User: The target is zebrafish thioredoxin domain-containing protein 17.

Target sequence: MSKYEEVAVHGYEEFCKAVSDRKGKEIFAYFSGDKDEHGKSWCPDCVKAEPVVRAELPHLPEGTVFIYCQVGDRPYWKDSNNDFKKTLKLTGVPTLLRYGTPQKLVEEECFKADLVRMMFTED

Starting nanobody, numbered sequentially: QWQLVESGGGLVQAGGSLRLSCTASGFTSPISIMGWYRQTAGNEREWVALIFSSGSAYYADSVKGRFTISRDNAKNTVYLQMNSLKPEDTAVYYCTAQVREPGTNWVYAYWGQGTPVTVSS

Modelled complex:
């Protein structure tokens, strides 16, 4: 038995608050295009990646934080000046990153289970 | 006291089939995700298949088209039908369950004891 904290947020402001509320904790963040009323993201790669990422979450070290961030709708994401691109330098969705480090997986890398597991288990 | 009890492992020849089952008991909250992992000696556990309470099922690339996961929510039981087995499928297979603690952000991952599967050539 192991445990991790999952926090679901919408948009850049909520993401920043979730991070600031968890100073000193190990944080992995997953960025996905927004889900519609049926629970489906506008981003096809995000639809493929989510089950892979969730399958690997049990490998997180004890007490790690996982932030699930819906970045916004497709028009917002396609704006090159959106807050995630300007401030976090995100280049695509999905993105899975270890916050505060250069470690990240982008787009199709996020549905490669071996890469996701290595991200969660590497020092 | 919670339990995850796997069964159905054993010795089988390549090309054969096995059906694994895992029954969950003693959980006070709904189980959102059930699944199967496997482990060979000297390696970390690797994902095989995952099924949500909705019935949505997902598979590792190495088993797609050969393995089928299914779930009986009334019995809190998950099944793994393994067809066209290969020697590289030899591993200890572990049942897993992910449960959100009510009123918190904590998610707990539970593991069964494992059931060995050996596929001989």
């Amino acid at each position: 038995m192991s445990k991790y904290e999952e926090v679901a947020v919408h948009g850049y402001e909520e993401f920043c608050k979730a991070v600031s509320d968890r100073k000193g904790k190990e944080i992995f963040a997953y960025f996905s295009g927004d889900k519609d009323e049926h629970g489906k993201s506008w981003c096809p790669d995000c639809v493929k990646a989510e089950p892979v990422v969730r399958a690997e979450l049990p490998h997180l070290p004890e007490g790690t934080v996982f932030i699930y961030c819906q970045v916004g709708d497709r028009p917002y994401w396609k704006d090159s000046n959106n807050d995630f691109k300007k401030t976090l330098k995100l280049t695509g969705v999905p993105t899975l990153l270890r916050y505060g480090t250069p470690q990240k997986l982008v787009e199709e890398e996020c549905f490669k289970a071996d890469l996701v597991r290595m991200m969660f288990t590497e020092d | 006291q919670w339990q995850l009890v796997e069964s159905g492992g054993g010795l089988v020849q390549a090309g054969g089939s096995l059906r694994l089952s895992c029954t969950a008991s003693g959980f006070t909250s709904p189980i959102s995700i059930m699944g199967w992992y496997r482990q060979t000696a000297g390696n970390e556990r690797e994902w095989v298949a995952l099924i949500f309470s909705s019935g949505s099922a997902y598979y590792a690339d190495s088993v797609k088209g050969r393995f089928t996961i299914s779930r009986d929510n009334a019995k809190n039981t998950v099944y793994l039908q393994m067809n066209s087995l290969k020697p590289e499928d030899t591993a200890v297979y572990y049942c897993t369950a992910q449960v959100r603690e009510p009123g918190t952000n904590w998610v707990y991952a539970y593991w069964g004891q494992g059931t060995p599967v050996t596929v001989s050539s």

Reply: All structures and binding effects described here are predicted rather than measured.

User: How would S29D, N105T and Y108D together change the interaction with the target?

Reply: They are predicted to weaken it. In CDR3, Thr105 adds a hydrogen bond to target Glu5, and Asp108 trades packing against target Lys3 for a salt bridge. Binder position 29 makes no lasting contact. Meanwhile, binder Gln98 loses its hydrogen bond to the target's Arg54 backbone. No single mutation can be blamed, and the starting design remains the current lead.

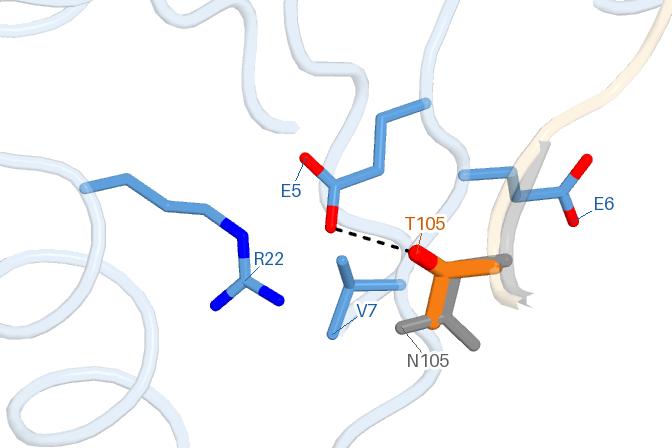
N105T near target Glu5 and Glu6, with the old side chain gray, the new one orange and target residues blue. The close-ups each come from a single predicted structure, whose polar contacts are dashed; only those that persist from model to model count as bonds in the text.

User: True or false: Y58W would outperform the current lead.

Reply: False, it is expected to underperform, so it is dropped. The larger CDR2 ring keeps contact with target Pro51 and reaches Val47, while binder Tyr37 shifts its packing from target His59 to Ala55. These contacts don't clearly explain the decline.

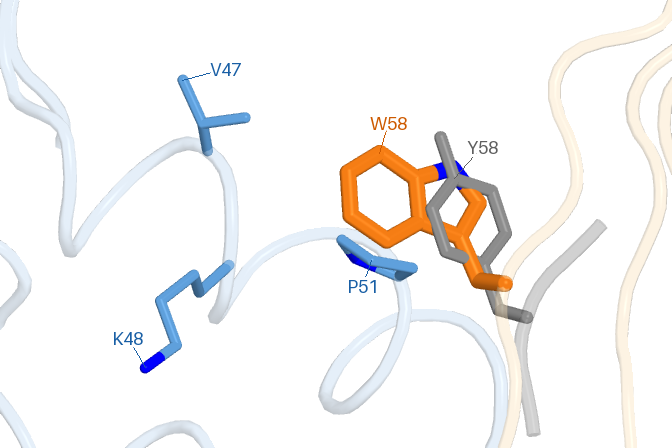
Y58W beside target Val47, Lys48 and Pro51.

User: Does the variant with Y108H, A109Y and Y110L lose affinity?

Reply: No, predicted affinity is preserved, and the current lead stays. In CDR3, His108 and Leu110 keep their predecessors' partners. Tyr109 adds packing against target Ser2, Lys3 and Tyr4 and a hydrogen bond to the Leu60 backbone, but binder Trp47 leaves target Val52.

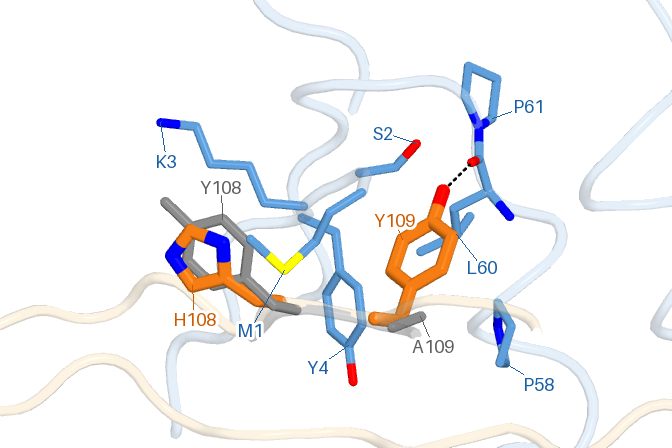
A109Y and Y108H with target Met1 through Tyr4, Pro58 and Leu60.

User: Does Y108S bring about stronger binding?

Reply: Yes, modelled binding is stronger, making this the current lead. The small serine still touches target Met1 but releases Lys3, which forms a salt bridge with binder Glu101. Removing the ring may free that lysine to pair up, apparently a useful trade in this sequence.

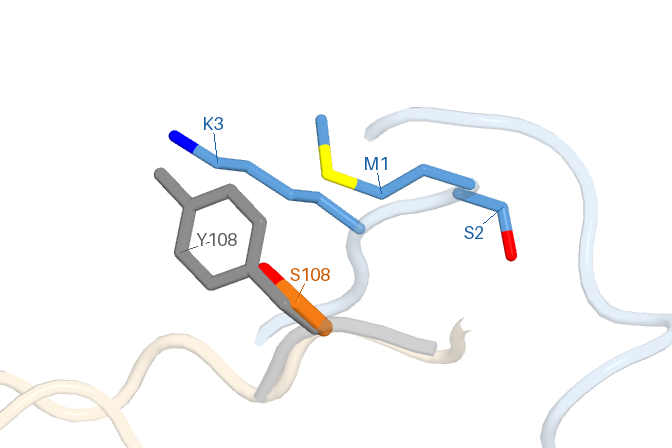
Y108S beside target Met1, Ser2 and Lys3.

User: With P30S, would the binder hold on more firmly?

Reply: No, about as firmly as before in the prediction, so it isn't kept. Neither residue at this CDR1 position steadily touches the target, and contacts elsewhere shuffle without net benefit.

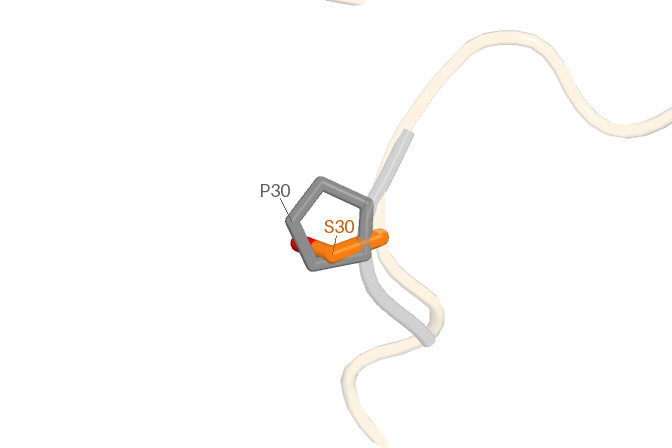
P30S, with no target residue close enough to draw.

User: How would I33E, E101M and W106S change the interaction?

Reply: They are predicted to weaken it greatly and are discarded. The binder can't be reliably placed, so its new contacts are unknown. In the current lead, binder Ile33 grazes target Arg54, binder Glu101 pairs with target Lys3, and binder Trp106 lies against target Lys3, Tyr4, Glu5 and Gly63. Losing both a charge and a broad ring from CDR3 could be costly, but this step can't separate the mutations.

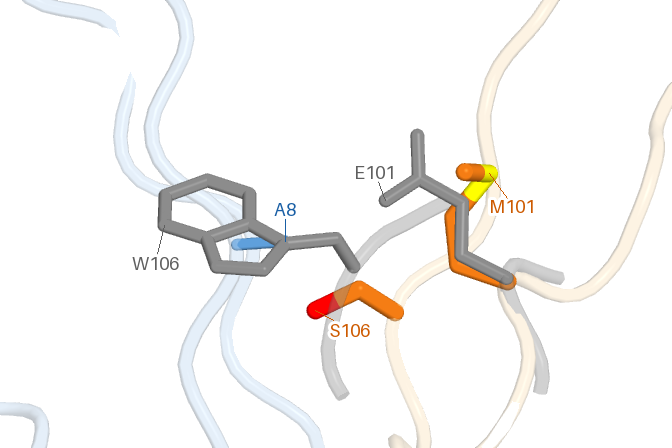
W106S and E101M near target Ala8, with the old binder laid onto the new pose.

User: True or false: W106Y with S108T would beat the current lead.

Reply: False, the two are computed to tie, so nothing carries forward. Binder Tyr106 covers target Lys3 and Glu5 but no longer Tyr4 or Gly63, and binder Thr108 still meets target Met1. A smaller aromatic ring seems tolerable here.

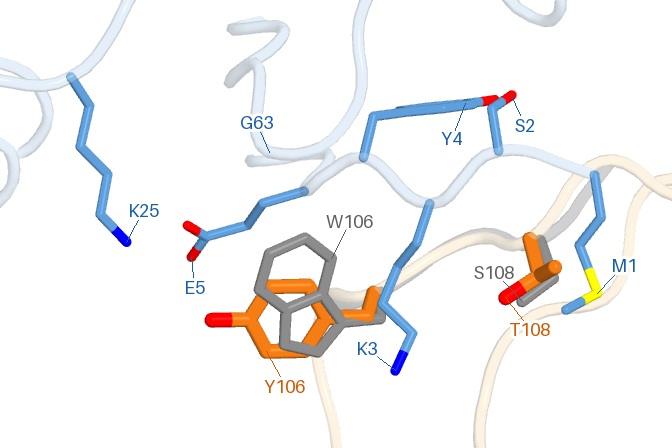
W106Y and S108T with target Met1 through Glu5 and Gly63.

User: Does the I33Y variant lose affinity?

Reply: Yes, predicted affinity falls sharply, so Ile33 stays in CDR1. Where isoleucine only brushes target Arg54, tyrosine presses against it and hydrogen-bonds to its backbone. However, binder Glu44 loses its salt bridge to target Arg117, and binder Gln98 and Ser108 stop packing against target Pro58 and Met1, respectively. The bulky ring may nudge the wider interface out of position.

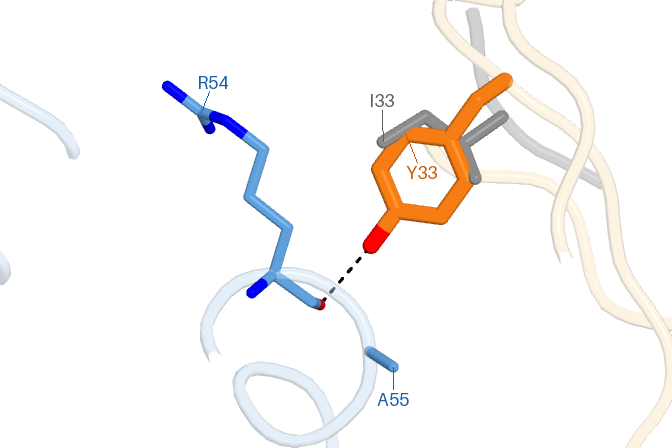
I33Y beside target Arg54 and Ala55.

User: Do S32D and S108Y bring about stronger binding?

Reply: No, modelled binding matches the current lead, which is retained. Position 32 in CDR1 has no stable target partner either way. Binder Tyr108 regains packing against target Lys3 while binder Glu101 loses its salt bridge there, possibly an even exchange.

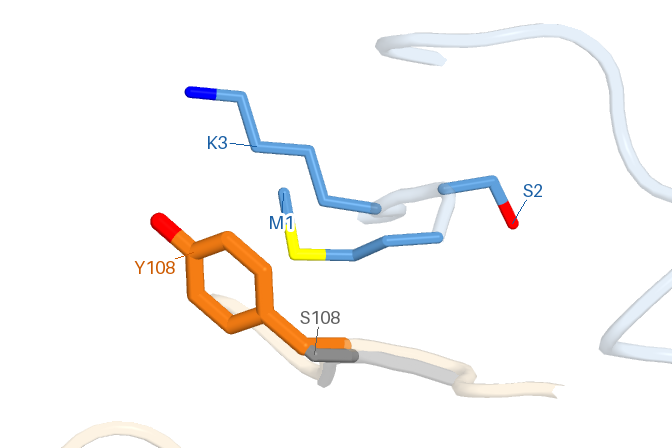
S108Y near target Met1, Ser2 and Lys3.

User: With I33L, S108D and A109D, would the binder hold on more firmly?

Reply: No, far less firmly by prediction, and all three are dropped. No trustworthy binding arrangement emerges. In the current lead, binder Ser108 touches target Met1, while binder Ala109 pairs backbones with target Ser2 and rests against Pro58. Adjacent negative charges may suit these largely nonpolar contacts poorly, though the leucine near target Arg54 could also contribute.

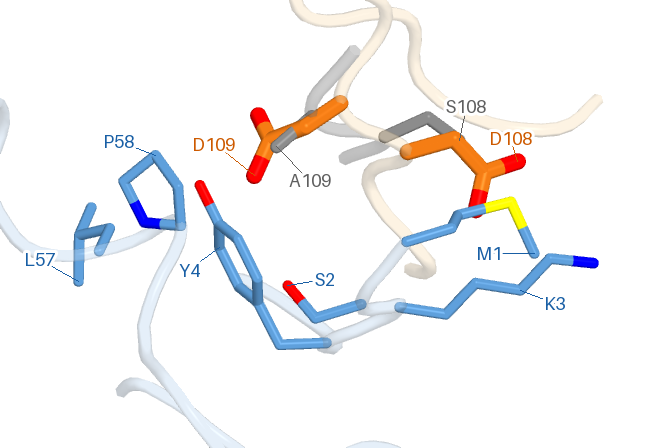
A109D and S108D with target Met1 through Tyr4, Leu57 and Pro58.

User: How would S54D, S56N and S108Y change the interaction?

Reply: They are predicted to strengthen it, and this becomes the current lead. Binder Tyr108 again takes over target Lys3 from binder Glu101. Since this restores the original tyrosine, only the two CDR2 mutations distinguish this design from the start, which points to that pair. Neither makes a lasting target contact, so the mechanism is unclear.

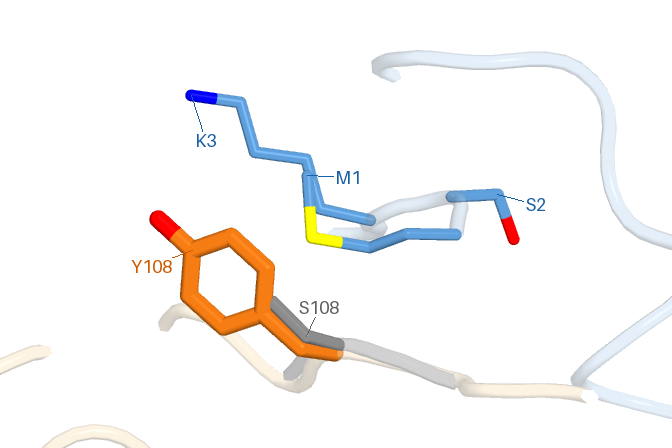
S108Y beside target Met1, Ser2 and Lys3.

User: True or false: R100Y with Y108Q would outperform the current lead.

Reply: False, it is expected to fall far short and is discarded. The variant's position on the target is uncertain. It gives up binder Arg100, which forms a salt bridge from CDR3 to target Glu6, and the ring that covers target Met1 and Lys3. Either loss could matter.

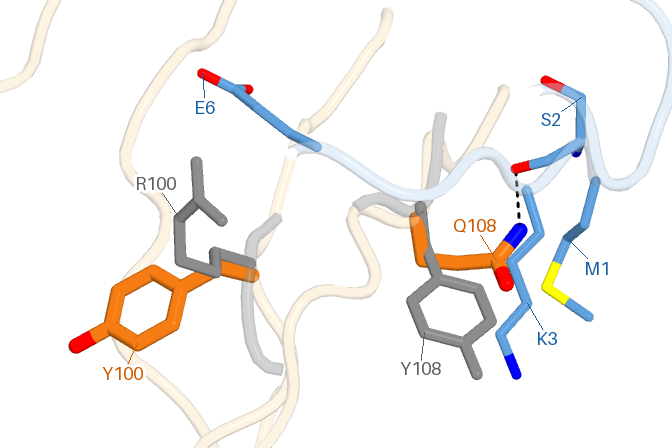
Y108Q and R100Y with target Met1, Ser2, Lys3 and Glu6.

User: Does the current lead lose affinity with Y108S?

Reply: Yes, predicted affinity drops, so Tyr108 stays. Serine now only grazes target Ser2 and Lys3. Binder Glu101 regains its salt bridge to that lysine, but binder Arg100 loses its own to target Glu6, and binder Gln98 lets go of the target's Arg54 backbone. The value of this mutation evidently depends on the surrounding sequence.

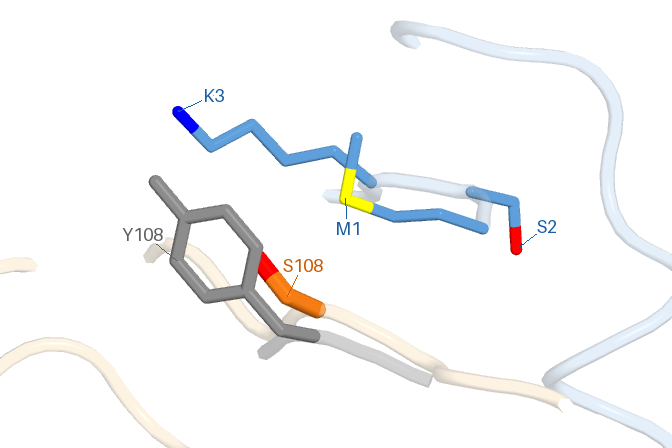
Y108S near target Met1, Ser2 and Lys3.

User: Do M34Y and S53D bring about stronger binding?

Reply: Yes, computed binding is stronger, and both join the current lead. Neither position 34 in CDR1 nor 53 in CDR2 steadily touches the target, before or after, and binder Gln98 loses its hydrogen bond to the target's Arg54 backbone. The contacts don't explain the gain, which might come from loop shape or overall charge.

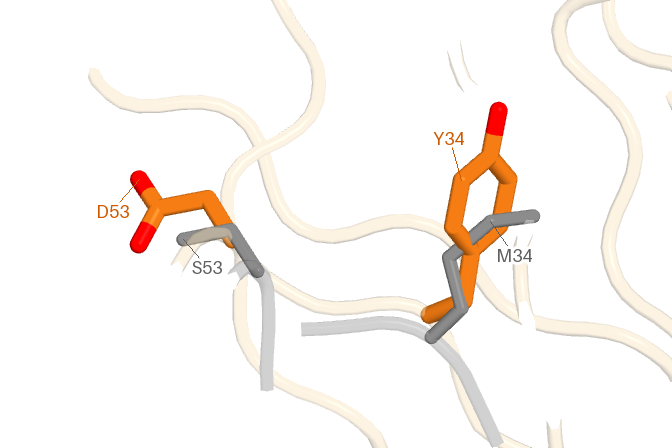
M34Y and S53D, with no target residue close enough to draw.

User: With Y34M and Y108D, would the binder hold on more firmly?

Reply: No, much less firmly in the prediction, so neither is kept. Binder Met34 has no lasting target partner. Binder Asp108 gives up the ring's packing against target Met1 and Lys3, merely skimming Ser2 and Lys3. Although binder Glu101 pairs with that lysine again, framework residues Glu44, Arg45 and Trp47 lose contacts with target Arg117, His59 and Val52, respectively.

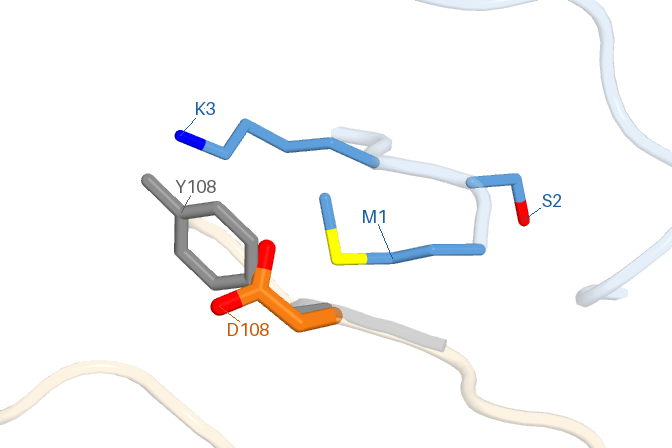
Y108D beside target Met1, Ser2 and Lys3.

User: How would Y108D alone change the interaction?

Reply: It is predicted to weaken it greatly, and the current lead stands. Aspartate again hardly reaches target Ser2 and Lys3, and the same three framework contacts disappear. This mutation therefore suffices for a large loss even with binder Tyr34 present. A short, charged side chain seems a poor substitute for the ring, despite the nearby lysine.

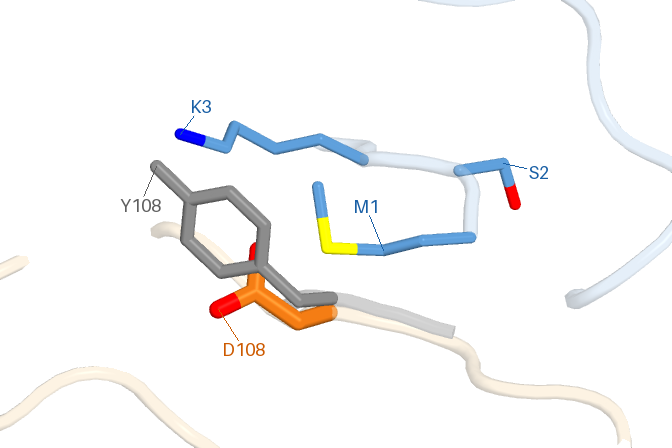
Y108D near target Met1, Ser2 and Lys3.

User: Which design comes out best overall?

Reply: The one carrying M34Y, S53D, S54D and S56N, which is predicted to bind far better than the start.

Final sequence: QWQLVESGGGLVQAGGSLRLSCTASGFTSPISIYGWYRQTAGNEREWVALIFDDGNAYYADSVKGRFTISRDNAKNTVYLQMNSLKPEDTAVYYCTAQVREPGTNWVYAYWGQGTPVTVSS

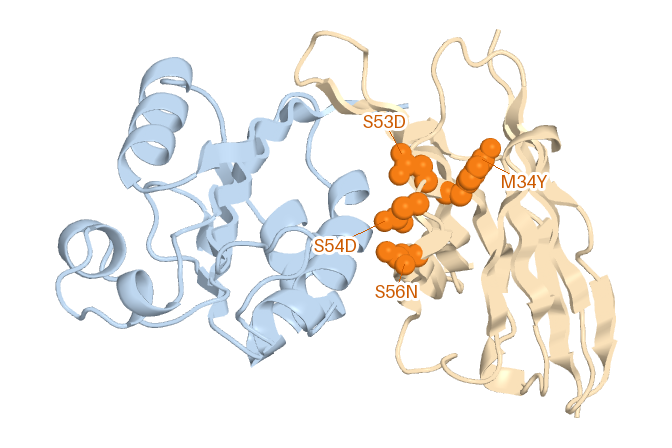
The final complex, with the target pale blue, the binder pale orange and side chains that differ from the start as orange spheres.

User: What does this target want from a binder?

Reply: The predictions favor a CDR3 lying along the target's first strand, with binder Asn105, Val107 and Ala109 pairing backbones with target Glu6, Tyr4 and Ser2. They favor an aromatic ring at binder position 106 and, in the final sequence, tyrosine at 108 over target Met1 and Lys3. Binder Tyr37, Trp47, Leu50, Phe52, Tyr58 and Trp111 supply a mostly aromatic surface for the helical stretch from target Pro51 to His59, while binder Arg100 and Glu44 form salt bridges with target Glu6 and Arg117.

The retained gains come in pairs outside direct contact, S54D with S56N and M34Y with S53D, so individual credit is unknown. The predictions disfavor tyrosine at binder position 33, tryptophan at 58 and aspartate at 108, along with the combinations containing W106S, A109D or R100Y. Extra local contacts alone are a poor guide, since they often come with losses elsewhere in the interface.